# Antibody substitutions at the C-terminal tail of ThiS

The binder covers the Ala-Val-Ala-Gly-Gly tail of its target, along with neighbouring strands and loops. The target is thiamine biosynthesis protein ThiS from an unclassified Saccharospirillum, and the binder is an antibody Fv. Every structure here, and every gain, loss or tie, is computed rather than measured.

Target: MALFVNGEVVQLDSGTTLAALMNERYGERDNMAVALNRMVVPRADWARTELNQADRLDVFHAVAGG

Starting antibody: VH: EVQLVESGGGLVQPGGSLRLSCATSGFTSDVYSESWVRQPPGKALEWLGFIFTYGDSGTTEYSASVKGRFSISRDNSQSILYLQMNTLRAEDSATYYCARVDYRRGTPGYWGQGTSVTVSS VL: DIVMTQSPSSLAVSAGEKVTMSCKSSQSVYDDFYDADALAWYQQKPGQSPKLLIYWASNRESGVPDRFTGSGSGTDFTLTINGVQAEDLAVYYCKQSVSLTTFGGGTKLELK

Co-folded model of the target and the binder:
């Protein structure tokens, strides 16, 4: 499937979770936030959030220390 | 219009506590980071910590110099950022600023005017 | 912790001269999430709050005159003022934000 991460097209396997995408692409990093189709997804929900074709993700990192 | 306004500074004895407030207004994002930065008279800026807010959640990080003594919190409904300062020492005397990060810039672009804290017998 | 070393600690120049000041970090300040050096320059005039001048090493903040130029990469950064004016009297701080946040000690600019 194809979806958008910060405007970039990303190819993923069907059934990929948000947690899997975040871990693969960014590793384990604190102070990350994600909006899926303009809705903030709390970090506790990432593992149970499945991604779909043409989803739009906006990913934020608090630049360490601000 | 975007604003940050610090308050709550004053004179306090060593070992005492003080809570600073930073009223924020004019911001529209649900994802943001806010920092506390201090400056002793005639000295350099020193970052103290931040709160990273996203939706109803938030996380904090602190500099080693204040970790365990200071804590950062936020009342999201009132848009007020707090700095709780405990076990104050003379070297904590400074002007305290709050600041807000714009993620396009990756650094604080909005600063308050500061509030003064003096720790003295 | 990343140590930010600014030099010189102070300098005095005549109006219209070119000023160059250095900021060196003890480690790379490259941020792989943003693909850029997380290095900023702040101006602080007497009695005022810090004002952002330069972000991501070389981008001027809106409203900052084009006489201010940020350059450098990795661990070695420079702020240049091409044609110093009286209102540029301030202390200039660099700041990294790739690993927590650390300010440099500042460079004080004076006019003679």
């Amino acid at each position: 499937m194809a979806l958008f991460v910060n405007g970039e097209v990303v190819q993923l396997d069907s059934g990929t979770t948000l947690a899997a995408l975040m871990n693969e692409r960014y590793g384990e990093r604190d102070n990350m936030a994600v909006a899926l189709n303009r809705m903030v997804v709390p970090r506790a929900d990432w593992a149970r959030t499945e991604l779909n074709q043409a989803d739009r993700l906006d990913v934020f990192h608090a630049v360490a220390g601000g | 219009e975007v604003q940050l306004v610090e308050s709550g500074g004053g004179l306090v004895q060593p070992g005492g506590s003080l809570r600073l407030s930073c009223a924020t207004s004019g911001f529209t994002s649900d994802v943001y980071s806010e920092s506390w930065v201090r400056q002793p008279p005639g000295k350099a800026l020193e970052w103290l910590g931040f709160i990273f807010t996203y939706g109803d959640s938030g996380t904090t990080e602190y500099s080693a110099s204040v970790k365990g003594r200071f804590s950062i919190s936020r009342d999201n409904s009132q848009s007020i950022l707090y700095l709780q300062m405990n076990t104050l020492r003379a070297e904590d005397s400074a002007t305290y600023y709050c600041a807000r990060v714009d993620y396009r810039r990756g650094t604080p672009g909005y600063w308050g005017q500061g509030t003064s804290v003096t720790v003295s017998s | 912790d990343i140590v930010m070393t600014q030099s010189p600690s102070s300098l005095a120049v005549s109006a219209g001269e070119k000023v160059t000041m250095s900021c060196k970090s003890s480690q790379s300040v490259y941020d792989d999430f943003y693909d850029a050096d997380a290095l900023a320059w702040y101006q602080q005039k007497p009695g005022q709050s810090p004002k952002l001048l330069i972000y991501w090493a070389s981008n001027r903040e809106s409203g900052v005159p084009d006489r201010f130029t940020g350059s450098g990469s990795g661990t070695d950064f420079t702020l240049t003022i091409n044609g110093v004016q009286a209102e540029d009297l301030a202390v200039y701080y660099c700041k990294q934000s790739v690993s927590l946040t650390t300010f440099g000690g500042g460079t004080k600019l004076e006019l003679k």

Numbering is sequential along each chain, and antibody residues are labelled heavy or light. Each trial is compared with the parent sequence, the best design so far.

## Heavy Phe50→Tyr + light Lys95→Ser + light Leu100→Tyr

There is reason to expect little change in binding. In CDR-H2, heavy Tyr50 trades packing on target Asn31 and Ala62 for Gly66. In CDR-L3, the shorter light Ser95 loses lysine's hydrogen bond to target Gly66, while light Tyr100 settles against target Ala64. Gains and losses may cancel, and the parent stays.

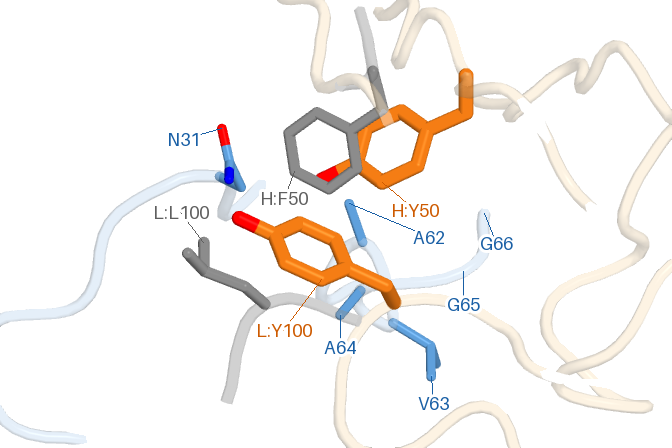
Heavy Phe50→Tyr and light Leu100→Tyr near target Asn31 and Ala62–Gly66, with old side chains gray, new ones orange and target residues blue. In every panel, a dashed line is a polar contact in that particular model; the discussion ignores those that don't recur across predictions.

## Heavy Ser35→Tyr + heavy Val101→Pro + light Thr101→Gly

This set is likely detrimental to binding and is dropped. It yields no reliable pose, so only the old contacts offer clues. All three positions border the tail, where light Thr101 hydrogen-bonds to the backbone of target Ala64–Gly66. Glycine lacks its hydroxyl, and tyrosine may crowd the site.

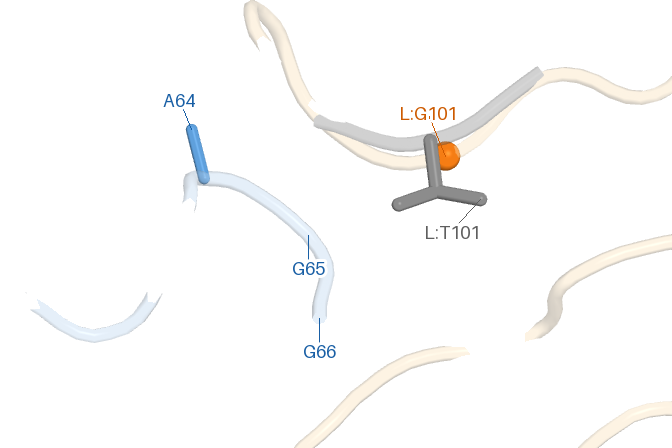
Light Thr101→Gly, laid onto the earlier pose, beside target Ala64–Gly66.

## Heavy Ser33→Thr + heavy Arg104→Tyr

The calculations predict essentially unchanged binding, so the parent stays. Heavy position 33 in CDR-H1 only grazes the tail with either residue, and heavy position 104 in CDR-H3 makes no lasting contact before or after.

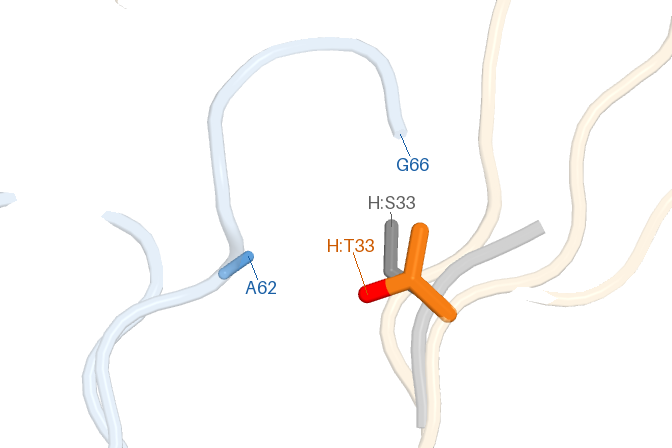
Heavy Ser33→Thr beside target Ala62 and Gly66.

## Light Ser99→Gln + light Leu100→Ile + light Thr101→Val

With these CDR-L3 substitutions, predicted affinity holds steady, and none is kept. Light positions 99 and 100 remain peripheral. Light Val101 still packs on target Gly65 but loses threonine's hydrogen bonds, suggesting that those bonds are dispensable here.

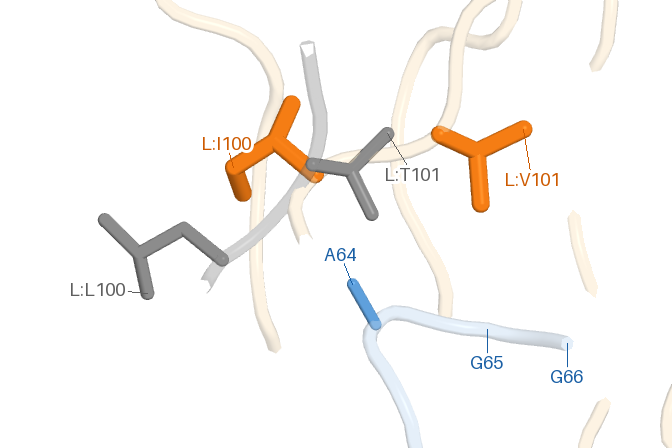
Light Thr101→Val and light Leu100→Ile beside target Ala64–Gly66.

## Heavy Ser33→Thr + heavy Tyr103→Leu + light Ala38→Leu

Here the prediction is that binding is sharply up, and all three enter the parent sequence. Heavy Thr33 now packs on target Ala62, which serine only grazed. In CDR-H3, heavy Leu103 lies against target Phe60, whereas tyrosine met Ala62. Light position 38 in CDR-L1 still just brushes target Val63.

The unchanged heavy Arg104 also engages, packing on target Phe60 and hydrogen-bonding to the backbone of target Arg38. A better-seated CDR-H3 could explain the gain, although no single substitution can take the credit.

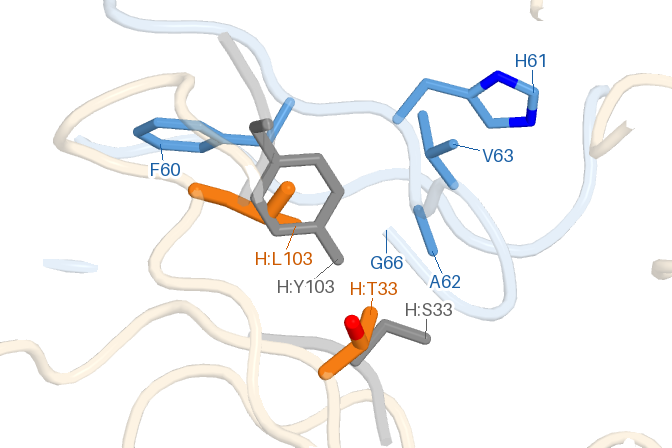
Heavy Tyr103→Leu and heavy Ser33→Thr near target Phe60–Val63 and Gly66.

## Heavy Thr33→Ser + heavy Arg104→Tyr + heavy Pro108→Lys

Expect weaker binding from this set, which is discarded. Heavy Ser33 swaps packing on target Ala62 for a hydrogen bond to the Val63 backbone. Heavy Tyr104 packs on target Asp58 and Phe60 but loses the bond to Arg38, which may matter now that arginine is engaged. Heavy position 108 makes no lasting contact either way.

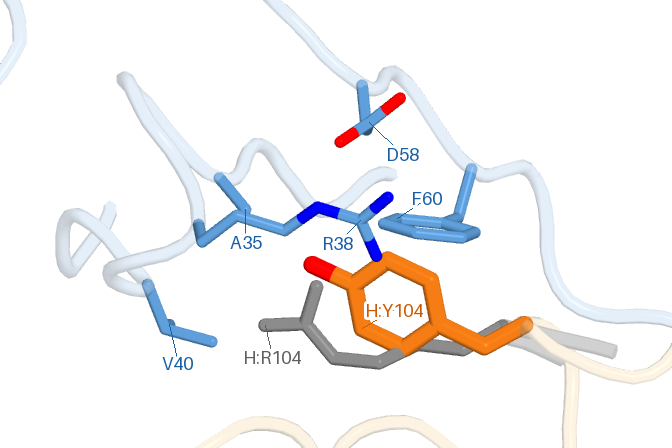
Heavy Arg104→Tyr near target Arg38, Asp58 and Phe60.

## Heavy Phe50→Tyr + heavy Leu103→Ile

This pair is likely very detrimental to binding, and the parent stays. Heavy Ile103 still meets target Phe60. Heavy Tyr50 hydrogen-bonds to target Asn31 but stops packing on it and on Ala62, while heavy Thr59 loses its own bond to Asn31. The added hydroxyl may disturb a snug arrangement, although isoleucine's branching could also contribute.

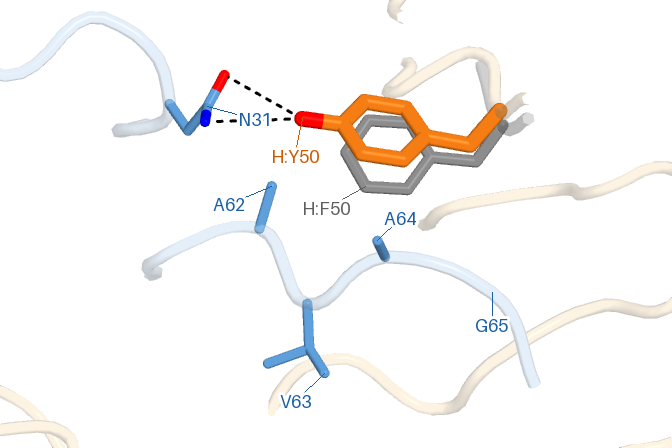
Heavy Phe50→Tyr near target Asn31 and Ala62–Gly65.

## Heavy Ser35→Asp + heavy Thr59→Tyr

The modelling predicts weaker binding, so neither is kept. In CDR-H1, heavy Asp35 preserves serine's hydrogen bond to target Gly65 but puts a charge against the tail. In CDR-H2, heavy Tyr59 trades a bond to target Asn31 for packing on Ala33 and Val40. Heavy Phe50 and Phe52 also leave target Asn31, plausibly at a cost.

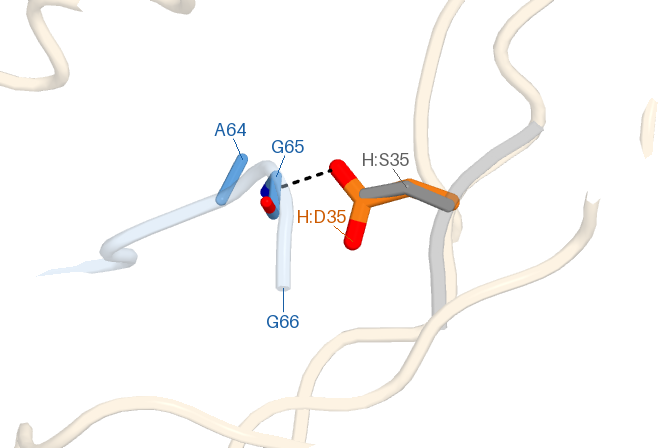
Heavy Ser35→Asp beside target Ala64–Gly66, with the old binder laid onto the new pose.

## Heavy Tyr32→Phe + heavy Gly106→Phe

With this pair, predicted affinity rises, and both are carried forward. Neither position, in CDR-H1 and CDR-H3 respectively, holds a steady target contact before or after. The contacts do not explain the gain, though an effect on loop shape is possible.

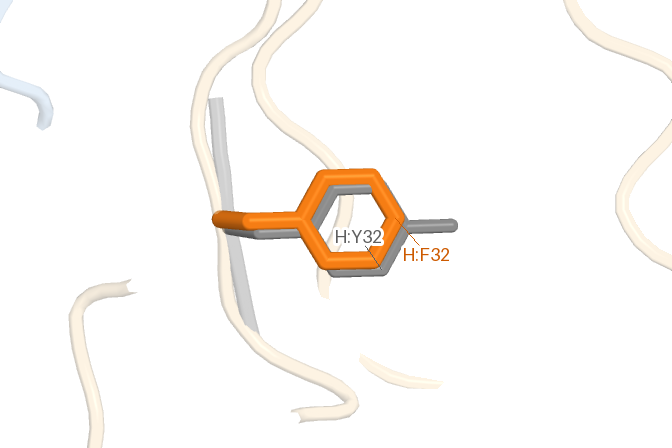
Heavy Tyr32→Phe, with no target residue close enough to show.

## Heavy Ser35→Thr + light Leu100→Ile

The forecast here is that binding is sharply down, so the parent stays. Heavy Thr35 loses serine's hydrogen bond to target Gly65, light Ile100 loses a faint contact with target Ala64, and the pose shifts. Light Ile100 was tolerated in an earlier combination, which hints that threonine's extra methyl fits poorly.

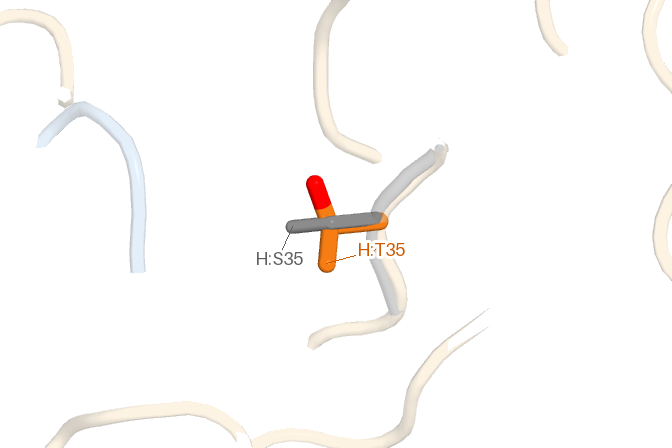
Heavy Ser35→Thr, with the old binder laid onto the new pose and no target residue nearby.

## Heavy Arg104→Ser + light Leu100→Ile

There is reason to expect weaker binding, and the pair is dropped. Heavy Ser104, probably too short, reaches neither target Arg38 nor Phe60, while light Ile100 stays marginal. The pose moves, and heavy Thr33 and Ser35 lose their hydrogen bonds to the tail.

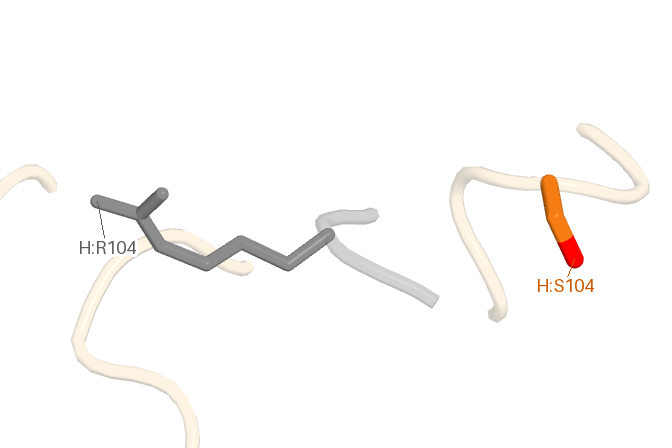
Heavy Arg104→Ser, with the old binder laid onto the new pose and no target residue nearby.

## Heavy Val31→Ile + heavy Arg104→Phe

These substitutions likely harm binding greatly and are not kept. In CDR-H1, heavy Ile31 preserves valine's packing on target Phe60. Heavy Phe104 loses both of arginine's contacts, and the pose shifts. Bulk alone seems a poor replacement for a flexible hydrogen-bond donor.

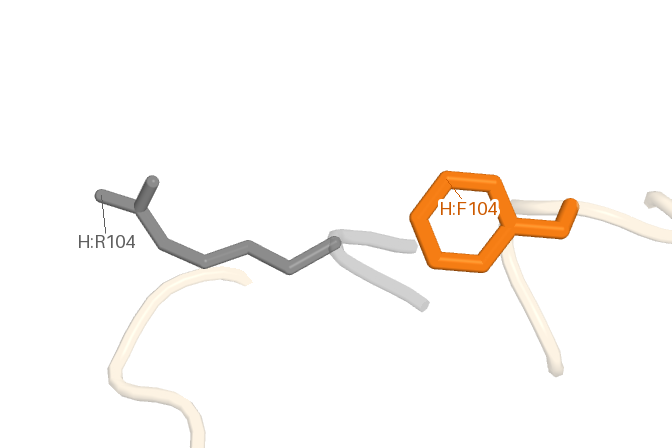
Heavy Arg104→Phe, with the old binder laid onto the new pose and no target residue nearby.

## Heavy Phe52→Asn

This substitution is predicted to weaken binding greatly, so phenylalanine stays. Its CDR-H2 ring packs on target Asn31, Met32, Ala33 and Ala62, whereas asparagine offers only a hydrogen bond to the Ala62 backbone. The pose shifts and bonds to the tail break. Because this change is isolated, it is good evidence that the ring helps seat the target.

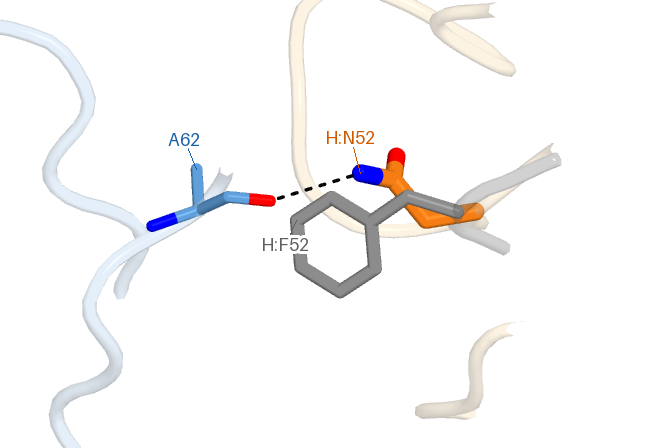
Heavy Phe52→Asn beside target Ala62, with the old binder laid onto the new pose.

## Heavy Arg104→Tyr + light Asp32→Ser

With this pair, predicted affinity falls steeply, and the parent stays. Heavy Tyr104 keeps contact with target Phe60 and hydrogen-bonds to Asp58 instead of Arg38. In CDR-L1, neutral light Ser32 gives up aspartate's salt bridge to target Arg29. Either lost polar contact could contribute.

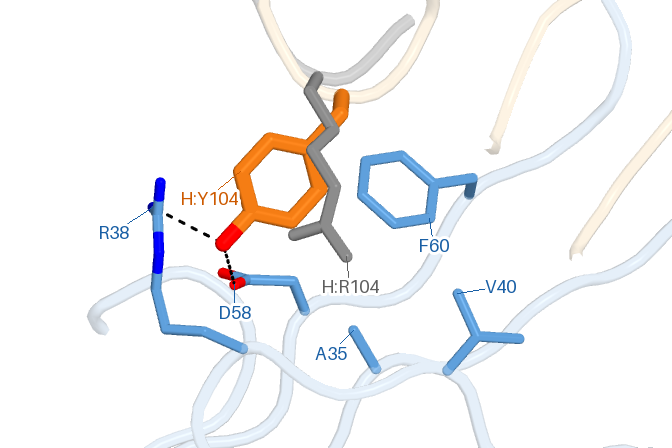
Heavy Arg104→Tyr near target Arg38, Asp58 and Phe60.

## Heavy Arg104→Tyr + heavy Phe106→Leu

The prediction is that binding is far down, and both are dropped. No trustworthy pose emerges. The pair removes the arginine that meets target Arg38 and Phe60 and alters a CDR-H3 neighbour with no steady contact, but the cause remains uncertain.

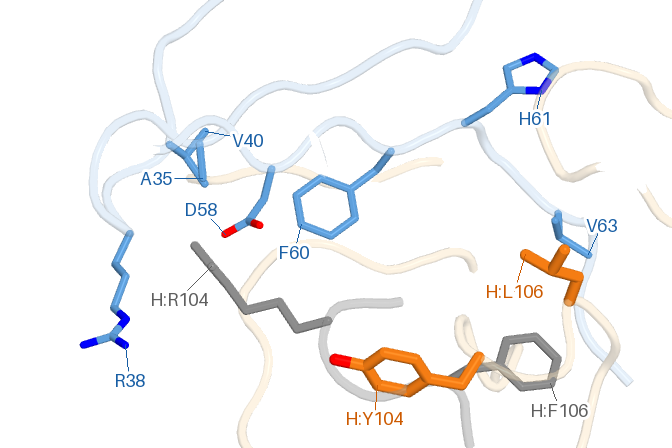
Heavy Arg104→Tyr and heavy Phe106→Leu, laid onto the earlier pose, near target Arg38, Asp58, Phe60 and Val63.

## Heavy Tyr54→Phe + heavy Val101→Thr

Expect much weaker binding, so the parent stays. In the parent, heavy Tyr54 of CDR-H2 packs on target Ala33 and Val40, and heavy Val101 of CDR-H3 on target Gly65. One position loses a hydroxyl and the other gains one, but without a dependable pose the loss goes unexplained.

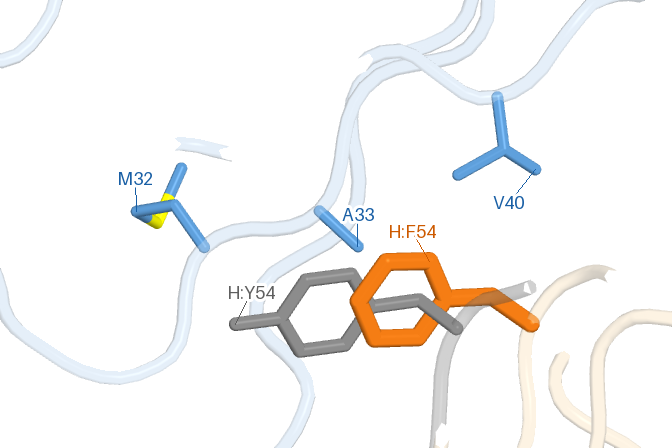
Heavy Tyr54→Phe near target Met32, Ala33 and Val40.

## Heavy Thr33→Asp + heavy Val101→Trp

This pair is likely detrimental to binding and is discarded. Heavy Asp33 extends threonine's backbone hydrogen bonding from target Val63 to Ala64 and Gly65, and heavy Trp101 covers more of the tail than valine. Burying a charge or crowding the site may outweigh the added contacts.

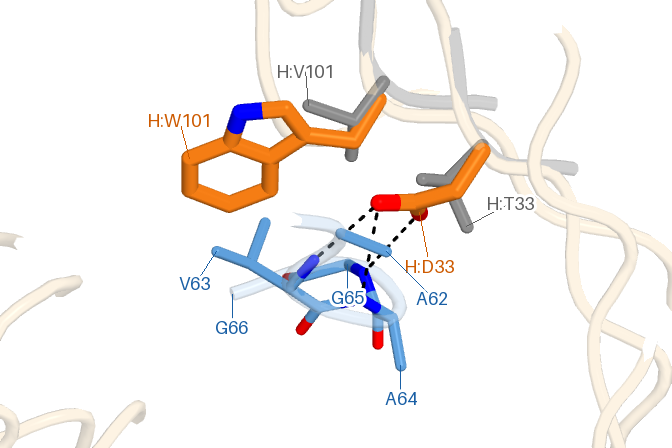
Heavy Thr33→Asp and heavy Val101→Trp beside target Ala62–Gly66.

## Heavy Arg105→Asp

The calculations predict stronger binding, and the substitution is kept. Neither residue at this CDR-H3 position steadily touches the target. However, heavy Phe106 now packs on target Val63, heavy Gly109 forms a backbone hydrogen bond with target Gly66, and light Lys95 moves its bond from target Gly65 to Ala64. The charge reversal probably acts indirectly, by resettling the loop.

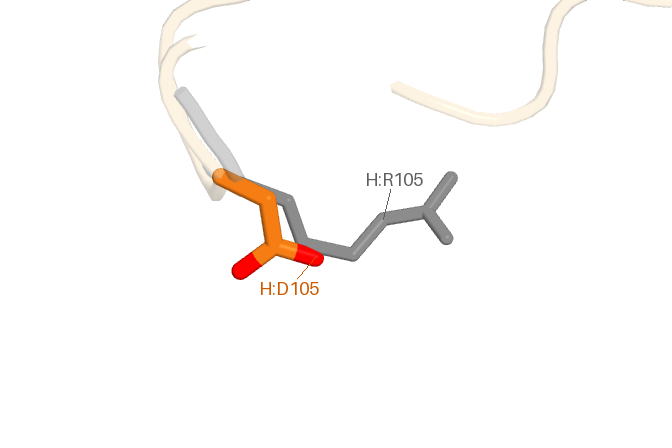
Heavy Arg105→Asp, with no target residue close enough to show.

## The resulting design

The best design carries heavy Tyr32→Phe + heavy Ser33→Thr + heavy Tyr103→Leu + heavy Arg105→Asp + heavy Gly106→Phe + light Ala38→Leu. It is predicted to bind far better than the start, with a confidently modelled interface.

Final antibody: VH: EVQLVESGGGLVQPGGSLRLSCATSGFTSDVFTESWVRQPPGKALEWLGFIFTYGDSGTTEYSASVKGRFSISRDNSQSILYLQMNTLRAEDSATYYCARVDLRDFTPGYWGQGTSVTVSS VL: DIVMTQSPSSLAVSAGEKVTMSCKSSQSVYDDFYDADLLAWYQQKPGQSPKLLIYWASNRESGVPDRFTGSGSGTDFTLTINGVQAEDLAVYYCKQSVSLTTFGGGTKLELK

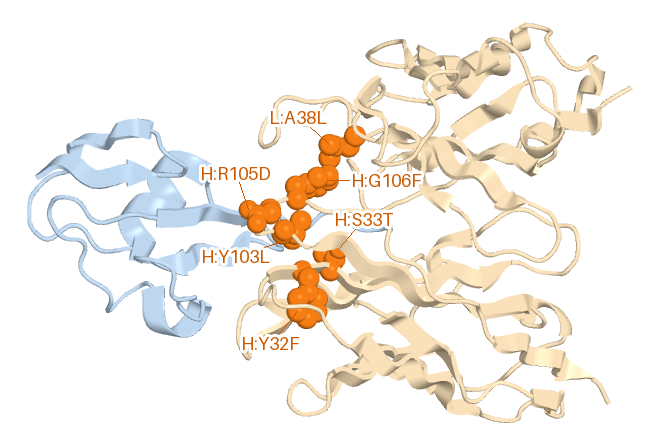
The final complex, with the target pale blue, the binder pale orange and the changed side chains as orange spheres.

## What this target wants

The predictions favor a close fit around the tail's exposed backbone, with small polar residues at heavy 33 and 35, valine at heavy 101, and light Tyr42, Lys95 and Ser97 supplying further hydrogen bonds.

Beside the tail, they favor aromatic packing. Heavy Phe52 has the clearest support, accompanied by heavy Phe50 and Tyr54, while light Phe33 spans target Tyr26, Met32 and Val59–His61. In CDR-H3, the preferred combination is heavy Leu103, Arg104, Asp105 and Phe106, with arginine reaching target Phe60 and the Arg38 backbone.

The predictions argue against putting a small polar residue at heavy 52, replacing heavy Arg104 once it is engaged, or adding bulk or acidic side chains at heavy 33, 35 and 101. The last two warnings rest on combined substitutions, so they are less certain.